Mutating a minibinder against a TetR/AcrR family regulator

The target is a TetR/AcrR family transcriptional regulator from Cyanophyceae.

Target sequence: MLDQVPLDPRERILAAAETLFRQGGYSNVTMRDIAEEVGIRQASLYYHFPSKEQLFITVTEQVFARHRNGLQQAIHEAGSDLRGQLHAVSRWFISQPPLNFLSLMHTDVPTLSEEHIQRLSLIAEESVFDPLRLAFIAAQEQGQIREVKPTILAGLFLSAMDGMNFASTLPGTSPKDVIASEVISVLLDGLQPQ

Starting binder: SKKYSKKKEKEAEKILNEYLDEAIRLVDEAEKTGKKYNKEMQKIFEDSEKLQTEIANDPEYSPEFRERMLIIVLIIYFLNFLYIFLIR

Predicted complex (target, then binder):
Amino acid sequence: MLDQVPLDPRERILAAAETLFRQGGYSNVTMRDIAEEVGIRQASLYYHFPSKEQLFITVTEQVFARHRNGLQQAIHEAGSDLRGQLHAVSRWFISQPPLNFLSLMHTDVPTLSEEHIQRLSLIAEESVFDPLRLAFIAAQEQGQIREVKPTILAGLFLSAMDGMNFASTLPGTSPKDVIASEVISVLLDGLQPQ
Amino acid sequence: SKKYSKKKEKEAEKILNEYLDEAIRLVDEAEKTGKKYNKEMQKIFEDSEKLQTEIANDPEYSPEFRERMLIIVLIIYFLNFLYIFLIR
């Protein structure tokens, strides 16, 4: 029912821009490319978004908000068992277009103004890093795993999820769900309480 | 059955380990001094992905070798996450 409601022009612009930025990277996509994809005049695009930088920031904030909500929901629905939570998080990431976090933060974000770099860095931390960090903290407090700095654990797991997406582009690699299961198994074996 | 090149494997492994060593050095320097070389770290990340892609697509590299090199690339991923999030 809701998926048959036409998107308003702003939402159509954001959806097209997300796809084009993911495919081509921020520097390689022009406002003309986006206007053509949406089927509007370039002037109409500028009415909604006065610059490519503002459009990119808005798209990126939406992507991070979607991931924050998805991660929080996945962790919540999995209950209190860390293994189940990490599998739910991995299924969330697999269900989504690749975030390609390192590429985003290394290639695209540094081209922005300092204010926007700081804003997106904070949003990234709150959206993808913090939900995992809090899950590891809770698991430690419940005695499910031994004490390792939760920031290290969150970074390790997120880097594995980003690397899973890269590995999936290479010939002869395992399916993403197999890679995720192996990562979780290795991590949790190493975190067993003493 | 295909013949794998130990010479190419040795050369590629040396290069990828040099990328790893440099990433470790940059993380260590940033942690100790607060000084960051963002362009240098970005280049290491990009070059390691490019090399791994070349390894994965060249039949002269054994499947076992490709998998071992991917592990090194994933460690470089982790070092980059440390660099971005944990060392401000």

All structures and effects on binding here are a model's predictions, not measurements.

The first variant is F81R+L86I, in the binder's third helix. Phe81 lies against the target's Phe101, Leu102, Leu158, Ser159 and Asp162, and Leu86 against its Phe129, Thr151 and Ile152. Predicted affinity falls sharply, and the starting design remains the incumbent. The model cannot place this binder with confidence, so there are no new contacts to interpret. Burying a charge among largely hydrophobic residues is a plausible cause, though Ile86 may contribute.

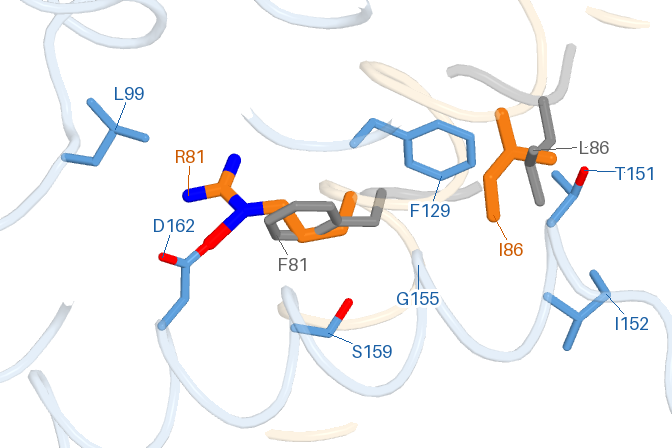
F81R+L86I near target Phe129, Ile152, Ser159 and Asp162, with old side chains gray, new ones orange and target residues blue. These views use one predicted model apiece and draw its polar contacts as dashes; a bond that most other predictions lack is treated as absent in the text.

Q42L+F45Y alters the second helix, where both original residues touch the target's His106 and Phe45 also meets its Leu102. Predicted binding is much weaker. Leu42 still reaches His106, but Tyr45 keeps only Leu102. The added hydroxyl may displace the ring, although the loss of polarity at 42 could matter too.

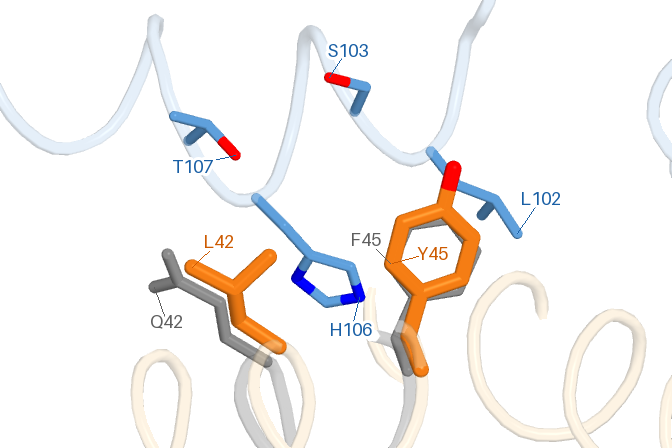
F45Y and Q42L beside target Leu102, Ser103, His106 and Thr107.

Q42K changes only the glutamine that rests on the target's His106. It is a better predicted binder and becomes the incumbent. Lys42 has the same partner, so the contacts do not explain the gain. Lysine can lay its methylenes along a ring while leaving its charge in water, which may suit this spot.

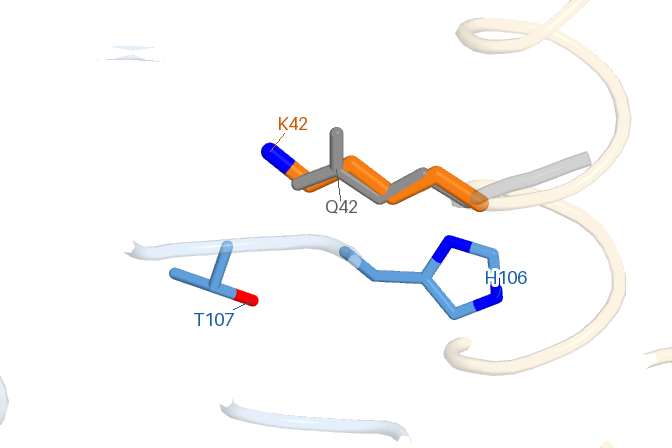
Q42K with target His106 and Thr107.

Q52M+L74F involves both contacting helices: Gln52 touches the target's Phe166, and Leu74 sits over its Gly163. Predicted affinity rises, and both mutations are carried forward. Met52 keeps Phe166 and adds the target's Leu170, while Phe74 spreads from Gly163 to Ala160 and Ile179. Glycine and alanine leave room on a helix surface that a ring can plausibly fill, and methionine suits a nonpolar patch. The credit cannot be divided between them.

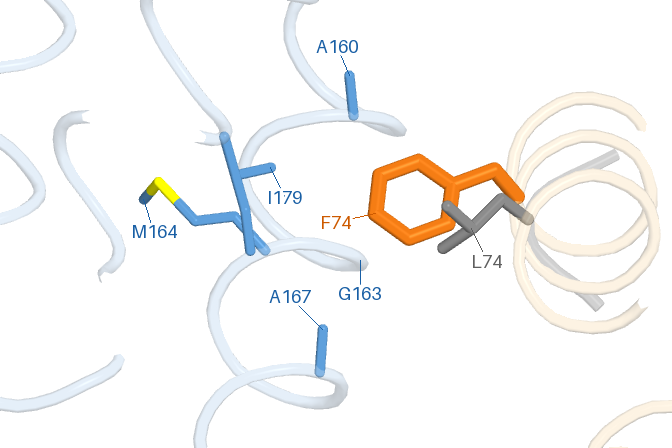
L74F among target Ala160, Gly163, Met164, Ala167 and Ile179.

F45M replaces the binder's ring against target Leu102 and His106 with a flexible chain. The calculation strongly disfavors it. Met45 touches the same residues, but elsewhere the binder's Phe74 loses Ile179, Phe81 loses Asp162 and Leu86 loses Phe129, while a few other contacts form. I infer that hydrophobicity alone is insufficient here, and that the rigid, flat ring helps seat the binder.

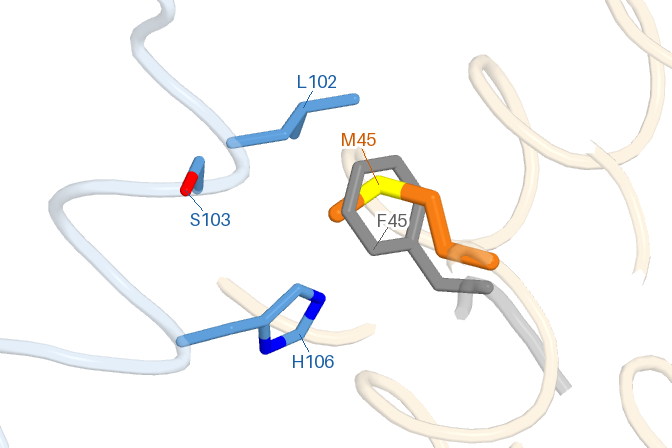
F45M next to target Leu102, Ser103 and His106.

F81N puts a small amide in place of the ring lying among the target's Phe101, Leu102, Leu158, Ser159 and Asp162. This is a much poorer predicted binder. Asn81 hydrogen-bonds to Ser159 but otherwise keeps only Leu102, and the binder's Phe74 slips off Ala160 and Ile179. The hydrogen bond apparently cannot repay the lost packing. Together with the arginine variant, this suggests a site that needs nonpolar bulk.

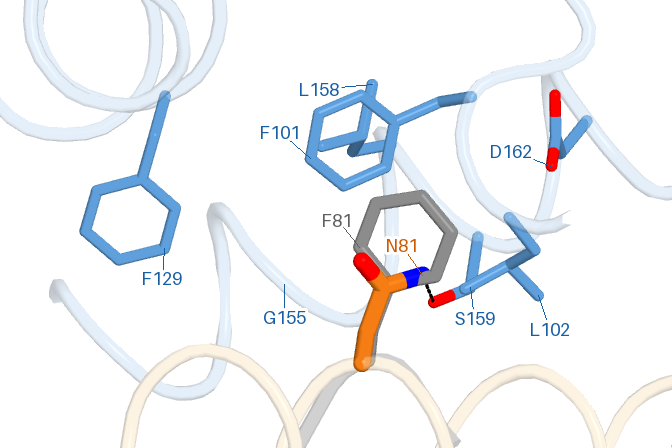
F81N amid target Phe101, Leu102, Leu158, Ser159 and Asp162.

Next comes E49D+L70V+I84V+F85Y. In the incumbent, Glu49 touches target Phe166, Leu70 touches Ala167, Ile84 touches Met105, and Phe85 lies on Phe101, Ala124 and Glu125. Predicted affinity drops steeply. The binder shifts on the target: Asp49 and Val84 have no stable partner, and Tyr85 only grazes Ser121, although Val70 meets Gly163, Phe166 and Ala167. Shortening several side chains together probably undoes the fit, but no single mutation can be blamed.

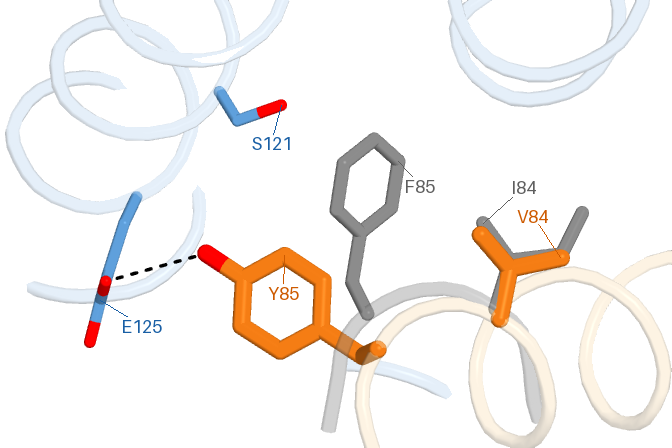
F85Y and I84V near target Ser121 and Glu125, with the old binder superimposed on the new pose.

In M41V+E46D+F74H+F85S, the original Met41 and Glu46 only brush the target's His106 and Thr107, respectively. Phe74 covers its Ala160, Gly163 and Ile179, and Phe85 its Phe101, Ala124 and Glu125. Predicted binding is far weaker. Val41 remains marginal, Asp46 makes no lasting contact, His74 retains only Gly163, and Ser85 scarcely reaches Phe129. The binder's Leu86 also loses its partners. Trading two hydrophobic rings for smaller polar groups seems the likeliest cause, though neither change is isolated.

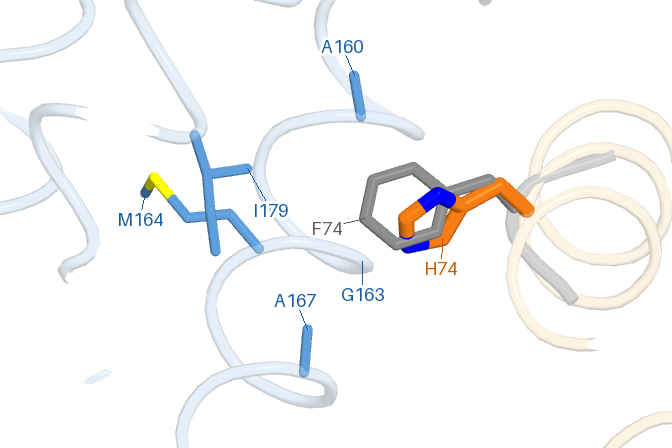
F74H with target Ala160, Gly163, Met164, Ala167 and Ile179.

F45Y+A56F+F74L+Y77F again changes both helices. Phe45 rests on the target's Leu102 and His106, Ala56 on its loop residues Leu170 and Pro171, Phe74 on Ala160, Gly163 and Ile179, and Tyr77 on Leu102, Asp162, Gly163 and Phe166. The variant is heavily disfavored by the calculation. Tyr45 adds Ser103, Phe56 adds Thr173, Phe77 keeps the same neighbors, and Leu74 holds only Gly163. Meanwhile the binder's Met52, Leu70 and Val73 lose contacts, so the larger side chains may be prying the surfaces apart.

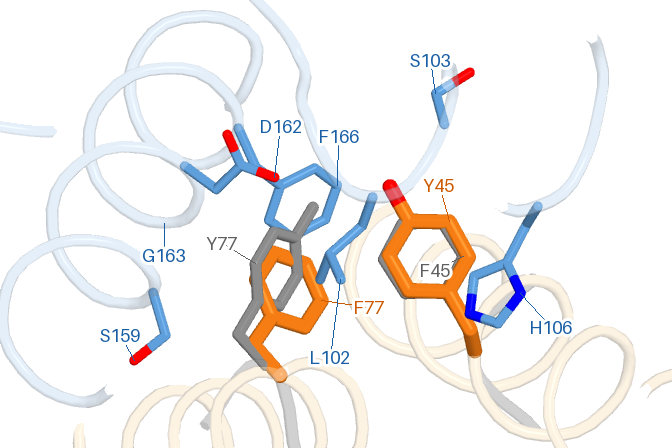
Y77F and F45Y with target Leu102, His106, Asp162, Gly163 and Phe166.

F74L+Y77F takes two of those mutations on their own, changing the binder's rings that share the target's Gly163. Predicted affinity falls, though less severely. Leu74 again gives up Ala160 and Ile179, while Phe77 preserves the tyrosine's contacts. That points to the reach of Phe74, without excluding a role for the hydroxyl of Tyr77. The milder loss also implies that F45Y, A56F or both did additional harm in the previous variant.

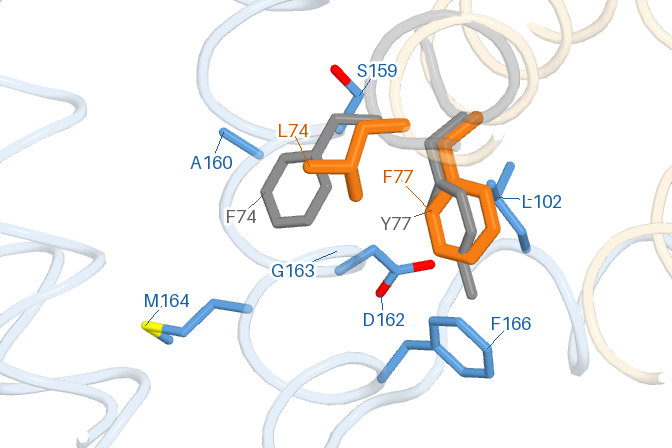
Y77F and F74L near target Leu102, Ala160, Asp162, Gly163 and Phe166.

F85W enlarges the binder's ring on target Phe101, Ala124 and Glu125. Predicted binding is essentially unchanged, and the incumbent stays. Trp85 keeps those partners and extends to Met105 and Ser121. There seems to be room here for a bigger aromatic, but the extra contact may only offset the cost of accommodating it.

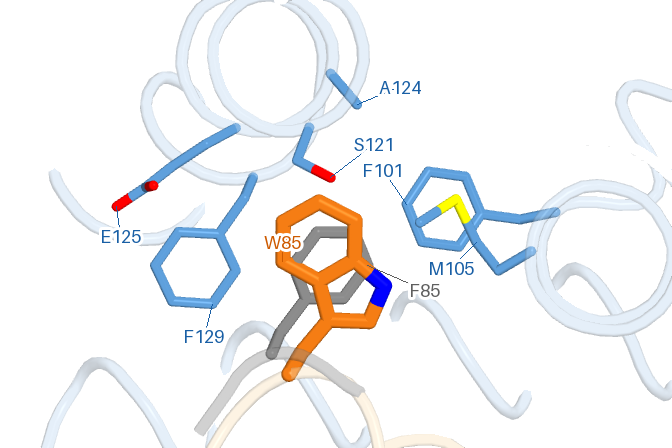
F85W against target Phe101, Met105, Ser121, Ala124 and Glu125.

E49Q removes the charge from the binder's glutamate on target Phe166. Predicted affinity holds about level, so the mutation is not adopted. Gln49 lies on the same ring, and the binder's Met41 picks up His106. Charge appears to matter little here. Length may matter more, since the shorter aspartate failed to hold Phe166, albeit alongside other mutations.

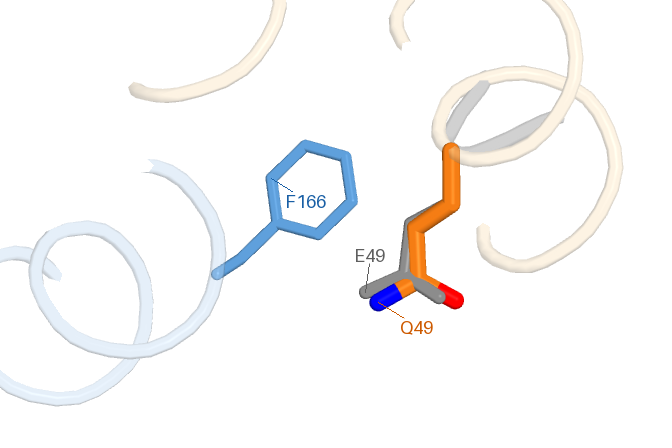
E49Q beside target Phe166.

A56K lengthens the small residue facing the target's loop at Leu170 and Pro171. The result is a far poorer predicted binder. Lys56 keeps Leu170, but both it and the binder's neighboring Asn57 lose Pro171. The loop probably needs a close approach that a long, charged side chain prevents. The variant containing Phe56 is consistent with a size limit, though it carried other changes.

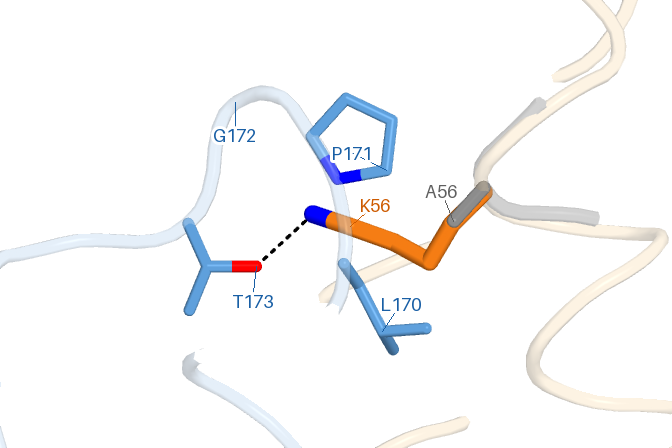
A56K at the target loop of Leu170, Pro171, Gly172 and Thr173.

K2P+Y19L+E49Q+E67K combines the mutation facing target Phe166 with changes at Lys2 in the binder's N-terminal loop, Tyr19 in its first helix and Glu67 in its third, none of which steadily touches the target. The calculation favors this variant, and it becomes the incumbent with all four mutations. Gln49 stays on Phe166, and the other three remain out of contact. The binder's Met41 gains His106, and its Phe85 exchanges Glu125 for Met105. Since E49Q alone was neutral, the other mutations probably contribute, perhaps through the binder's fold or charge, but the contacts offer no clear explanation.

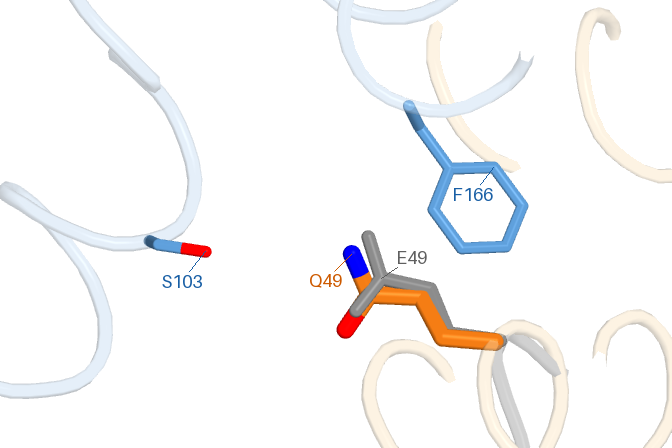
E49Q with target Ser103 and Phe166.

M41T+F45L+L70F+F78Y changes Met41 on the target's His106, Phe45 on its Leu102 and His106, Leu70 on its Ala167, and Phe78 on its Gly155 and Leu156. Predicted binding weakens greatly. Thr41 hardly reaches His106 and Leu45 loses it, whereas Phe70 adds Phe166 and Leu170, and Tyr78 keeps the old partners. The binder's Leu86 also leaves Ile152. Losing the ring at 45 is a reasonable suspect, given the methionine result, but the other mutations may share responsibility.

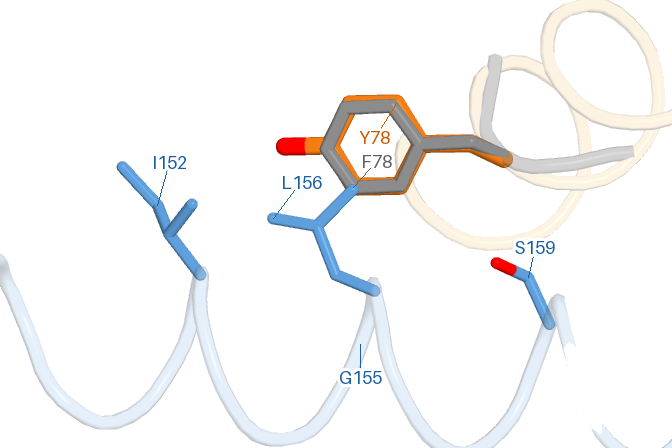
F78Y near target Ile152, Gly155, Leu156 and Ser159.

The best design overall is therefore K2P+Y19L+Q42K+E49Q+Q52M+E67K+L74F. Its predicted binding is much stronger than that of the starting design, and its interface is modelled with confidence.

Final binder: SPKYSKKKEKEAEKILNELLDEAIRLVDEAEKTGKKYNKEMKKIFEDSQKLMTEIANDPEYSPEFRKRMLIIVFIIYFLNFLYIFLIR

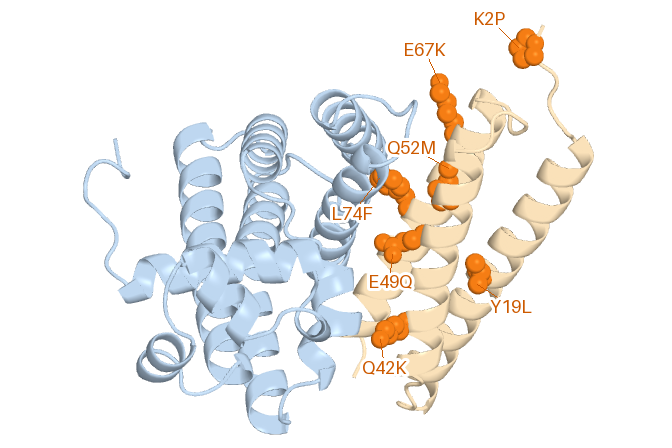
The final complex, with the target pale blue, the binder pale orange and side chains that differ from the start as orange spheres.

For this target, the predictions favor two helices presenting a largely aromatic face. The best-supported binder positions are Phe45, against target Leu102 and His106, and Phe81, among Phe101, Leu102, Phe129, Leu158 and Ser159. Phenylalanine also appears preferable at 74, over the space left by the target's Ala160 and Gly163, while 85 accepts phenylalanine or tryptophan beside its Phe101 and Met105. The binder's Tyr77, Phe78, Ile84 and Leu86 complete this face, though none was changed alone.

Around that core, the calculation favors lysine at 42 against target His106, glutamate or glutamine at 49 on Phe166, and alanine at 56 by the Leu170 and Pro171 loop. Methionine at 52 is supported only together with Phe74. It disfavors polar or charged residues at 81, replacing the phenylalanine at 45, a long side chain at 56, and combinations that shrink several contacting residues at once. Additional contacts do not by themselves raise predicted affinity, and seem useful mainly when the existing packing survives.